# Notebook: a nanobody against an aromatic ring hydroxylase

The surface under study belongs to an aromatic ring hydroxylase, or perhaps to one domain of it. The patch that the binder covers has a greasy centre, made of the target's Phe47, Pro50, Phe51, Pro53, Pro56 and Phe80. Charged residues sit around it: Lys44, Glu19, Glu77 and Asp81.

Target sequence: MITTKEDLIPLFKQVEDPELHIDVWTLGLIYEYDIDQEKNVKVKMTFTTPFCPYGPELVDRIKDKIADAGGKTLDIEVTFDPPWQPSEELREMMGM

The binder is a nanobody, numbered here sequentially along the chain rather than by an antibody scheme.

Starting binder sequence: EVQLAESGGGLVEPGGSLRLSCAASGRINSDTILGWGRQAPGKQRELVATIWYDGLSAYVDSVKGRFTISRDNAKNTVYLQMNSLKPEDTAVYYCNAVTYIGGHIYDDSWGQGTQVTVSS

A model of the two together, with the target as the first chain:
Amino acid sequence: MITTKEDLIPLFKQVEDPELHIDVWTLGLIYEYDIDQEKNVKVKMTFTTPFCPYGPELVDRIKDKIADAGGKTLDIEVTFDPPWQPSEELREMMGM
Amino acid sequence: EVQLAESGGGLVEPGGSLRLSCAASGRINSDTILGWGRQAPGKQRELVATIWYDGLSAYVDSVKGRFTISRDNAKNTVYLQMNSLKPEDTAVYYCNAVTYIGGHIYDDSWGQGTQVTVSS
């Protein structure tokens, strides 16, 4: 059961981008995340491209993981700001 | 291929509203992602908002809370409701469609644009 914002990180690590097979947390797609004392969860995230065909699926998977872990509500905002850029570590891992 | 026709641009005072429409025709399916971009004078075109078939939408921060993207899947039409317009919103607004088949971009199309001018 989730109680602190750090409890959300393992949940994000369980959701993988279908093309890259890397989880949304490691990819750096989660820009902001928080949980309050009543277990209302807020997430601000992006995709590797604004035209990600799997966007709705990724959002739905995140919603399911949070609900299964005891989240009462979930507010997900998808943004282009900043545009996604892979971290230096991720670039090396992907041969970029 | 996809054809896109924008309408609804014009001249409006700061604080005003406009609603842009874009009719899409041709090869449109449930994997087609629709959107709006804009190009201000002397600047590169930038994406403003994107909407997926199920209604999931994304925005650039500068328009969030003021602009609303929506789509009518039966008419293959995408809309941009622009409220609380500012002079910095002045640009040519372009409709965009990106269609995937088999996980690859099949088509990435832009319309001819409609001018939005916000000035007193």

In the starting model, the binder's Leu56 reached the target's Phe47, Gly55, Pro56 and Val59. Trp52 lay against Phe47 and Pro56, while Leu47 and Thr50 met Phe80. Ile33, Val98 and Tyr100 met Phe51. At the rim, the binder's Asp61 paired with the target's Lys44, and its Lys64 with Glu77.

All structures and binding effects in this notebook are computed predictions; nothing was measured.

## Threonine 50 to arginine, asparagine 96 to leucine

Thr50, in the binder's second loop, touched the target's Phe80. Asn96, in the third loop, only grazed Phe51. With threonine 50 to arginine and asparagine 96 to leucine in place, predicted binding to the target was weaker than for the starting design, which stayed the running best. Leu96 settled on Phe51 and Arg50 still met Phe80, but Leu47 lost Pro50, and hydrogen bonds from Tyr59 and Asp61 disappeared. Bulky, charged arginine may have disturbed its neighbours, though the pair cannot be separated.

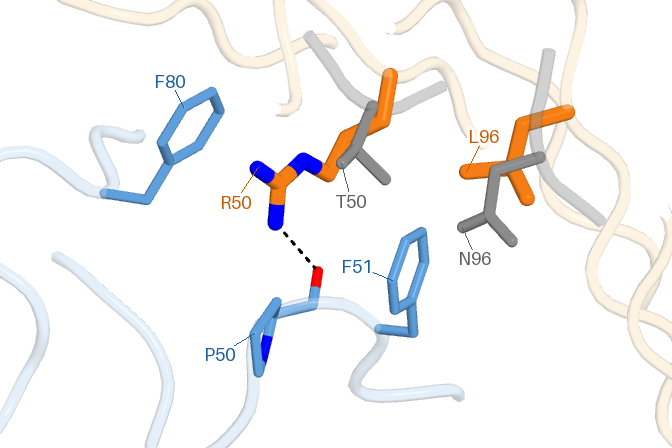
Close-up of threonine 50 to arginine and asparagine 96 to leucine near the target's Pro50, Phe51 and Phe80, with the old side chains gray, the new ones orange and the target's residues blue. Each close-up shows one of several predicted models, with close polar atoms joined by dashes; the text follows the consensus of the predictions, so the two can differ.

## Valine 98 to phenylalanine, tyrosine 100 to glutamine

Both residues sit in the third loop. Val98 touched the target's Phe51; Tyr100 lay on Phe51 and Pro53 and hydrogen-bonded to the backbone of Phe51. Now, when it came to valine 98 to phenylalanine with tyrosine 100 to glutamine, predicted binding to the target got worse, and neither mutation was kept. Phe98 still met Phe51, but Gln100 kept only a faint contact with Pro53. Losing the tyrosine's aromatic ring probably cost contact, though Phe98 may share the blame.

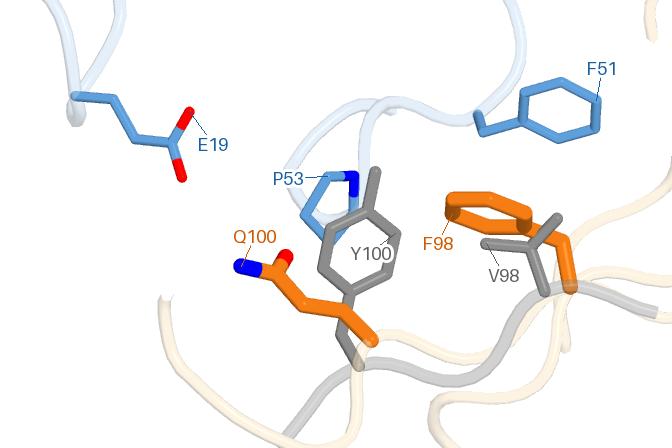
Close-up of valine 98 to phenylalanine and tyrosine 100 to glutamine, with the target's Glu19, Phe51 and Pro53.

## Leucine 56 to aspartate, asparagine 96 to aspartate

Leu56, in the second loop, filled a greasy spot formed by the target's Phe47, Gly55, Pro56 and Val59. Asn96 grazed Phe51. Entry note: the variant with leucine 56 to aspartate and asparagine 96 to aspartate was predicted to bind the target far less tightly than the running best, which was left unchanged. The model gave no dependable placement, so new contacts could not be read. A negative charge suits a nonpolar spot poorly, which probably counted against Asp56.

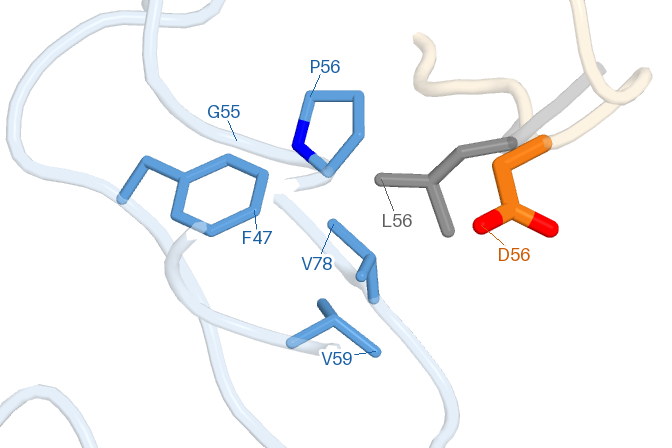
Close-up of leucine 56 to aspartate, with the target's Phe47, Gly55, Pro56, Val59 and Val78.

## Tryptophan 52 to proline, tyrosine 59 to isoleucine, valine 98 to methionine

Trp52 covered the target's Phe47 and Pro56 and hydrogen-bonded to the backbone of Cys52. Tyr59 shared a backbone-to-backbone hydrogen bond with Phe80, and Val98 touched Phe51. As long as tryptophan 52 to proline, tyrosine 59 to isoleucine and valine 98 to methionine were included, the binder was predicted to underperform the running best by a wide margin. None was carried forward. The placement was again unreliable. Proline lacks tryptophan's broad aromatic surface, a likely part of the loss, but three changes came together.

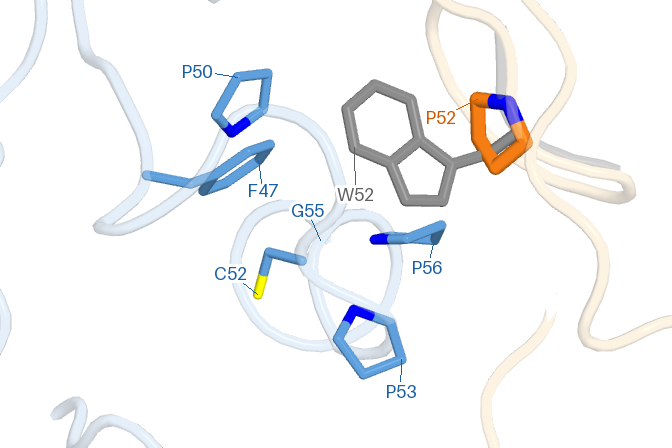
Close-up of tryptophan 52 to proline, with the variant laid onto the earlier design's pose and the target's Phe47, Pro50, Cys52, Pro53, Gly55 and Pro56 drawn.

## Aspartate 31 to serine

Asp31, in the first loop, had no steady contact with the target. Under aspartate 31 to serine, the predicted affinity of this binder moved upward, and Ser31 became part of the running best. Serine made no steady contact either, so the contacts don't explain the gain. Removing a negative charge may have helped from a distance, but that is a guess.

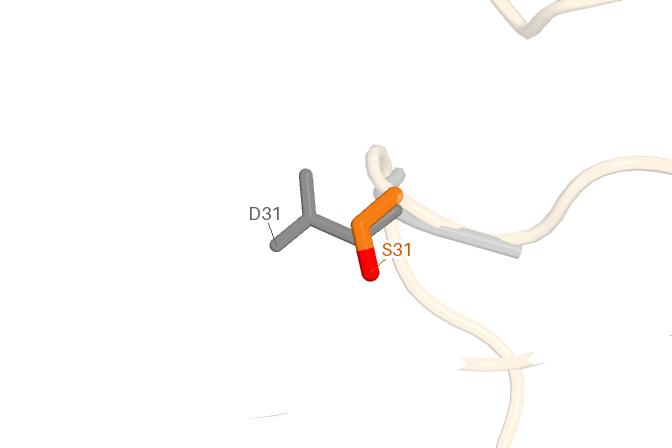
Close-up of aspartate 31 to serine, with no target residue close enough to be drawn.

## Isoleucine 28 to valine

Ile28, also in the first loop, had no steady contact with the target. With isoleucine 28 to valine in place, predicted binding to the target was about the same as for the running best, and isoleucine stayed. Val28 remained clear of the target. Asn96 moved more firmly onto Phe51, with no visible benefit. Trading one nonpolar side chain for a slightly smaller one seems to matter little here.

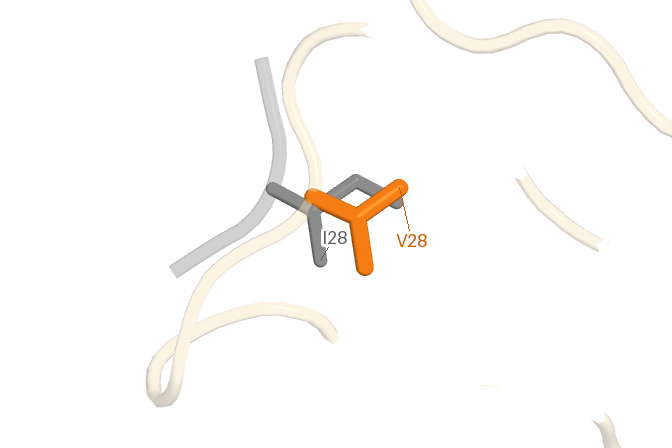
Close-up of isoleucine 28 to valine, with no target residue close enough to be drawn.

## Valine 98 to isoleucine

Val98 still rested on the target's Phe51, and this time it changed alone. Now, when it came to valine 98 to isoleucine, predicted binding to the target got worse, so valine was retained. Ile98 kept the contact with Phe51, which means the contact list doesn't account for the drop. The larger side chain may simply fit less well.

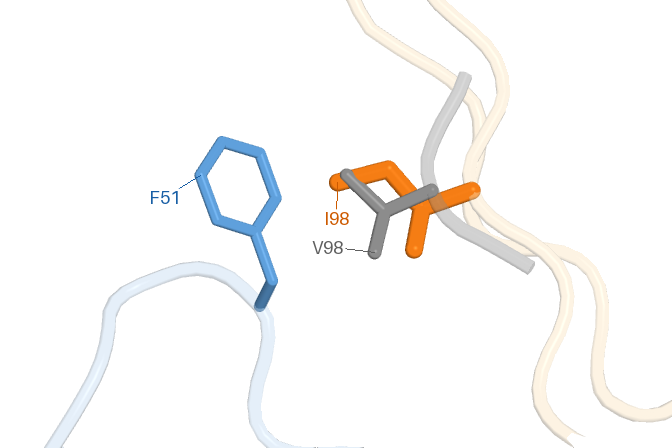
Close-up of valine 98 to isoleucine beside the target's Phe51.

## Serine 57 to glycine, tyrosine 59 to valine

Ser57, in the second loop, brushed the target's Val78. Tyr59 made backbone hydrogen bonds to Thr79 and Phe80. Entry note: the variant with serine 57 to glycine and tyrosine 59 to valine was predicted to bind the target far less tightly than the running best. Both original residues stayed. No trustworthy placement emerged, so the contacts can't explain the loss. Glycine's extra flexibility and the loss of tyrosine's large side chain are both possible causes.

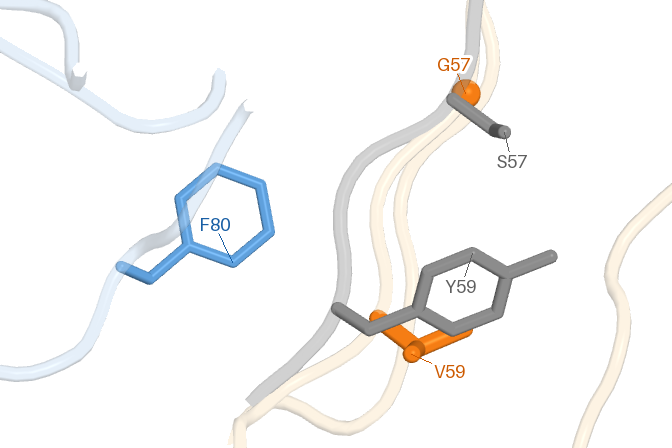
Close-up of serine 57 to glycine and tyrosine 59 to valine, with the target's Phe80.

## Aspartate 54 to asparagine, asparagine 96 to valine, isoleucine 105 to threonine

Asp54, in the second loop, touched the target's Pro56 with its negative charge close to the target's Asp60. Asn96 grazed Phe51, and Ile105, in the third loop, had no steady contact. As long as aspartate 54 to asparagine, asparagine 96 to valine and isoleucine 105 to threonine were included, the binder was predicted to outbind the running best. All three were carried forward.

Asn54 kept Pro56 without the like charge facing Asp60, a plausible source of relief. Elsewhere, Thr50 and Tyr106 gained Phe51, while Tyr100 exchanged its bond to the Phe51 backbone for one to Glu19. The three mutations' shares remain unknown.

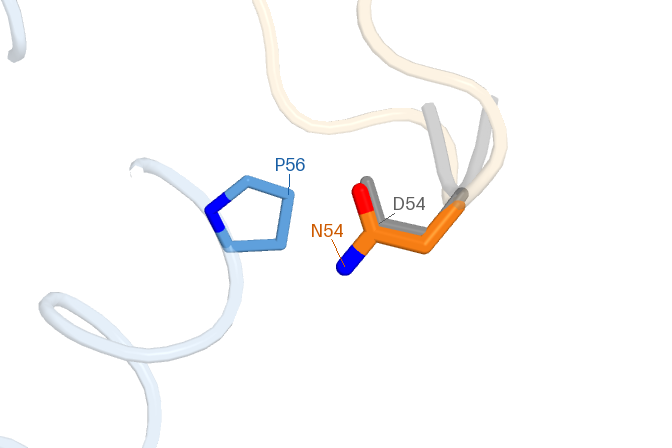
Close-up of aspartate 54 to asparagine beside the target's Pro56.

## Leucine 34 to methionine, serine 57 to valine, threonine 99 to phenylalanine

Leu34 in the first loop and Thr99 in the third had no steady contact with the target; Ser57 just brushed Val78. Under leucine 34 to methionine, serine 57 to valine and threonine 99 to phenylalanine, the predicted affinity of this binder moved downward, and all three were dropped. The contacts at these positions hardly changed, and Lys64 even gained a salt bridge with Glu77. They offer no explanation for the loss.

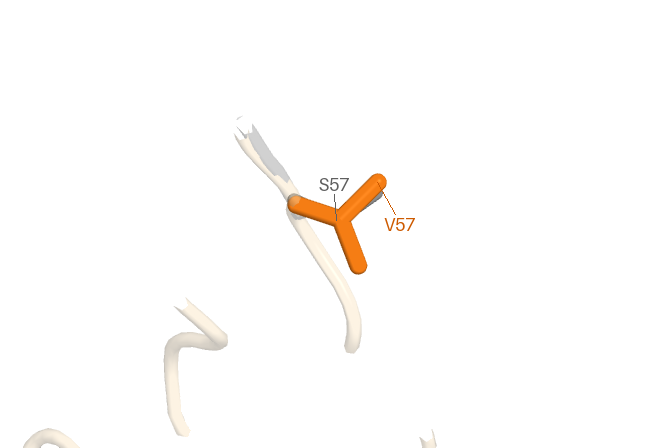
Close-up of serine 57 to valine, with no target residue close enough to be drawn.

## Threonine 50 to lysine

Thr50 now touched both Phe51 and Phe80 of the target. With threonine 50 to lysine in place, predicted binding to the target was far weaker than for the running best, and threonine stayed. Lys50 reached Pro50 and hydrogen-bonded to its backbone, but gave up Phe51. Leu47 also lost Pro50, and hydrogen bonds from Tyr59 and Asp61 vanished. A long, charged side chain probably sits poorly among these nonpolar residues.

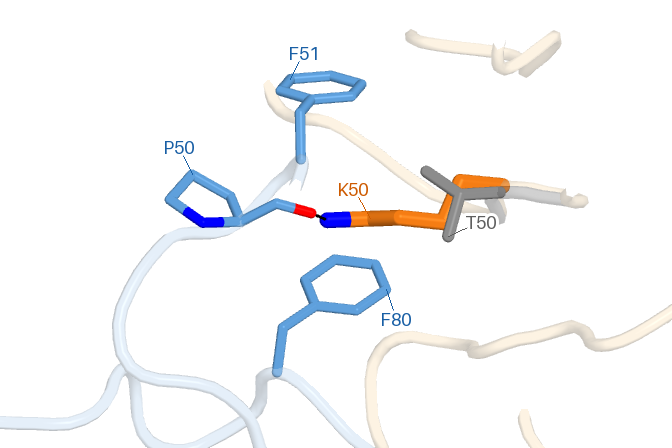
Close-up of threonine 50 to lysine, with the target's Pro50, Phe51 and Phe80.

## Serine 31 to glycine

Ser31, inherited from the earlier variant, had no steady contact with the target. Now, when it came to serine 31 to glycine, predicted binding to the target stayed about where it was, and serine was kept. Gly31 touched nothing steadily either. With no contact at stake and both residues uncharged, a small effect is unsurprising.

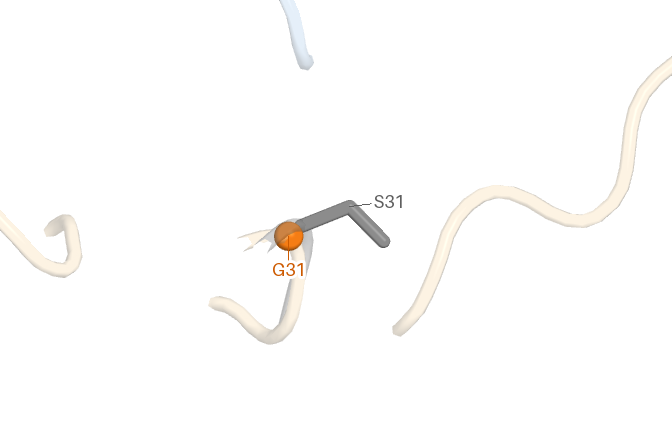
Close-up of serine 31 to glycine, with no target residue close enough to be drawn.

## Leucine 56 to serine

Leu56 still filled the spot between the target's Phe47, Gly55, Pro56 and Val59. Entry note: the leucine 56 to serine variant of this binder was predicted to bind the target far less tightly than the running best, so leucine remained. The modelled placement was not dependable. Serine is small and polar, and likely cannot replace leucine's nonpolar contact. Because this mutation stood alone, the predicted loss belongs to position 56.

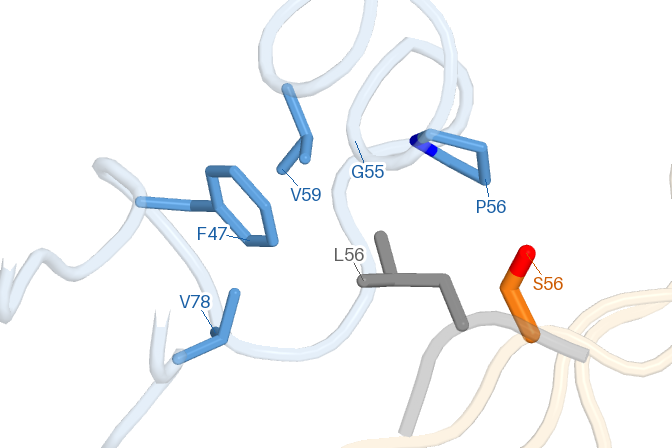
Close-up of leucine 56 to serine, with the target's Phe47, Gly55, Pro56, Val59 and Val78.

## Threonine 50 to alanine

Thr50 touched the target's Phe51 and Phe80. As long as threonine 50 to alanine was included, the binder was predicted to track the running best closely, and threonine was kept. Ala50 held Phe51 but not Phe80. Val96 gained Phe51 as Tyr106 left it, and Val60 gained Asp81. A small, uncharged residue appears to be enough here.

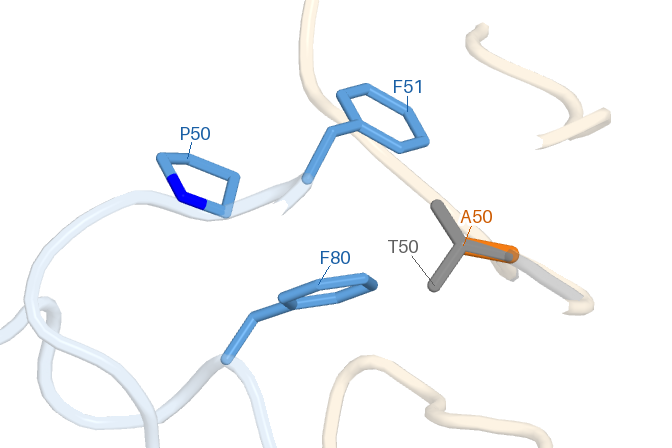
Close-up of threonine 50 to alanine, with the target's Pro50, Phe51 and Phe80.

## Serine 57 to glutamine

Ser57 made only a glancing contact with the target's Val78. Under serine 57 to glutamine, the predicted affinity of this binder did not move appreciably, and serine stayed. Gln57 had the same slight contact, so its longer polar side chain apparently gained nothing.

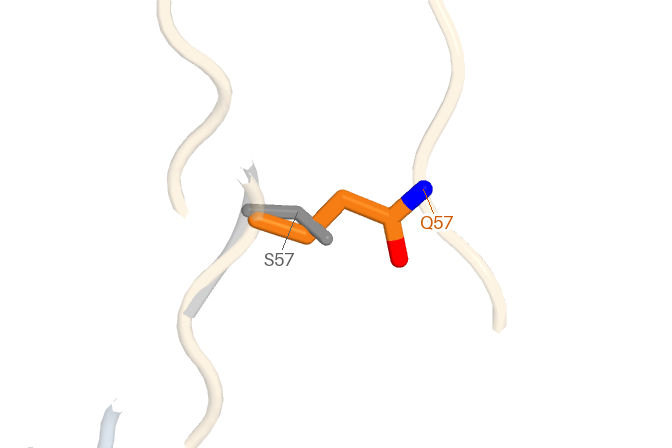
Close-up of serine 57 to glutamine, with no target residue close enough to be drawn.

## Histidine 104 to threonine

His104, in the third loop, skimmed the target's Glu19. With histidine 104 to threonine in place, predicted binding to the target was about the same as for the running best, which kept its histidine. Thr104 made no steady contact, Tyr100 lost its hydrogen bond to Glu19, and Tyr106 left Phe51. Lys64 gained a salt bridge with Glu77, which may have offset those losses.

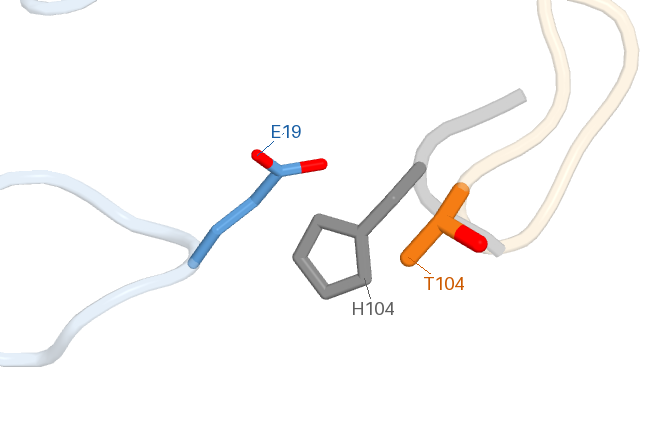
Close-up of histidine 104 to threonine near the target's Glu19.

## Threonine 50 to arginine, tyrosine 100 to asparagine

Thr50 touched the target's Phe51 and Phe80; Tyr100 lay on Pro53 and hydrogen-bonded to Glu19. Now, when it came to threonine 50 to arginine with tyrosine 100 to asparagine, predicted binding to the target got worse, and neither was adopted. Arg50 bonded to the Pro50 backbone but lost Phe51, while Asn100 kept Pro53 and lost Glu19. Leu47 also let go of Pro50 and Phe80. A bulky charge at position 50 again looks unfavourable, though Asn100 may have contributed.

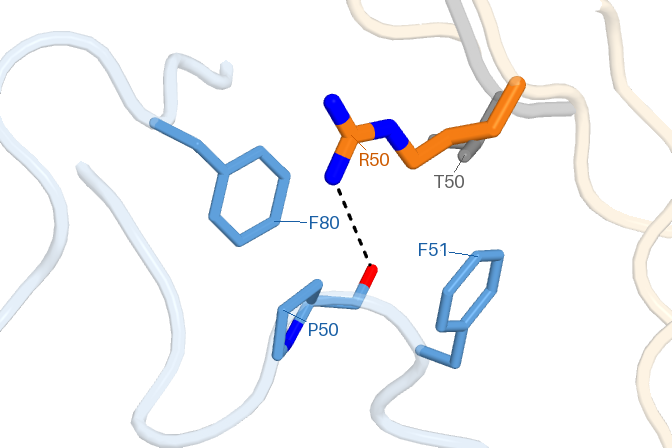
Close-up of threonine 50 to arginine, with the target's Pro50, Phe51 and Phe80.

## Asparagine 29 to proline, tyrosine 59 to arginine

Asn29, in the first loop, had no steady contact with the target. Tyr59 shared a backbone-to-backbone hydrogen bond with Phe80. Entry note: the variant with asparagine 29 to proline and tyrosine 59 to arginine was predicted to bind the target more tightly than the running best, and both mutations were carried forward. Arg59 formed a salt bridge with Glu77 and hydrogen bonds to Thr79, and kept the backbone bond to Phe80. Opposite charges meeting at Glu77 probably helped. Pro29 touched nothing steadily, but its share was not isolated.

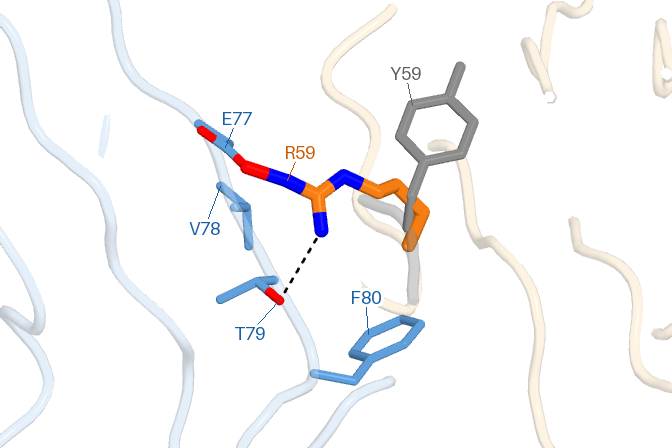
Close-up of tyrosine 59 to arginine, with the target's Glu77, Val78, Thr79 and Phe80.

## Alanine 58 to methionine

Ala58, in the second loop, fitted against the target's Val78 and Phe80. As long as alanine 58 to methionine was included, the binder was predicted to underperform the running best by a wide margin, so alanine stayed. Met58 touched more of the target, adding Pro50 and Thr79, yet Thr50 lost Phe80 and Arg59 lost its salt bridge with Glu77. The larger side chain probably crowded its neighbours.

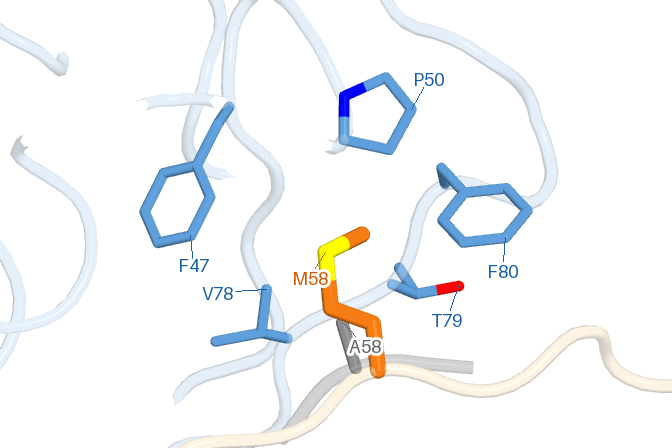
Close-up of alanine 58 to methionine, with the target's Phe47, Pro50, Val78, Thr79 and Phe80.

## The overall best design

The best design combined Pro29, Ser31, Asn54, Arg59, Val96 and Thr105. Its predicted binding was far stronger than that of the starting design, and its interface was modelled with confidence.

Final binder sequence: EVQLAESGGGLVEPGGSLRLSCAASGRIPSSTILGWGRQAPGKQRELVATIWYNGLSARVDSVKGRFTISRDNAKNTVYLQMNSLKPEDTAVYYCVAVTYIGGHTYDDSWGQGTQVTVSS

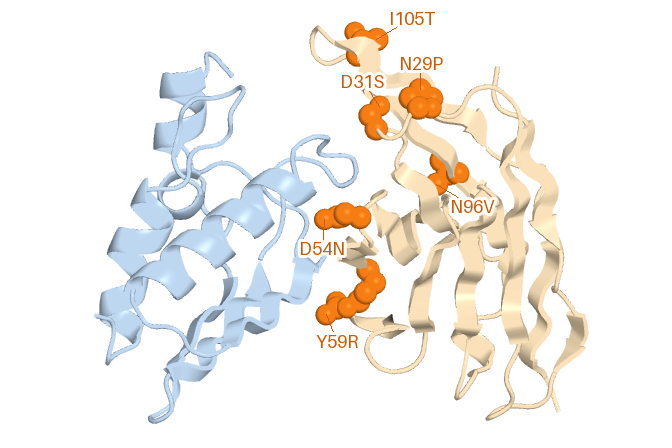
The whole final complex, with the target pale blue, the binder pale orange and the side chains that differ from the start shown as orange spheres.

## What this target wants from a binder

The predictions favored a nonpolar core with charges matched at its edge. Leucine at 56 had the clearest support: serine alone was heavily penalized, and aspartate failed in company. Alanine at 58 and valine at 98 also looked well sized, since larger replacements lost ground even where contacts survived. Trp52 covered much of the greasy patch, but was only tested alongside other changes. Ile33 and Leu47 touched it too, and were never varied.

Position 50 favored something small and uncharged: threonine and alanine came out level, lysine did far worse, and arginine lost twice in combinations. Tyrosine at 100 seemed worth keeping, though both of its replacements came with a partner.

At the rim, arginine at 59 suited the target's Glu77, with some doubt because proline 29 arrived with it. Lys64 met the same glutamate, and Asp61 paired with Lys44. Asparagine at 54 may be preferable to aspartate near the target's Asp60, though that too came in a group. Away from steady contact, position 31 favored an uncharged residue.

The predictions advise against polar or charged side chains in the greasy centre, extra bulk where the fit is already close, and negative charge facing the target's acidic residues.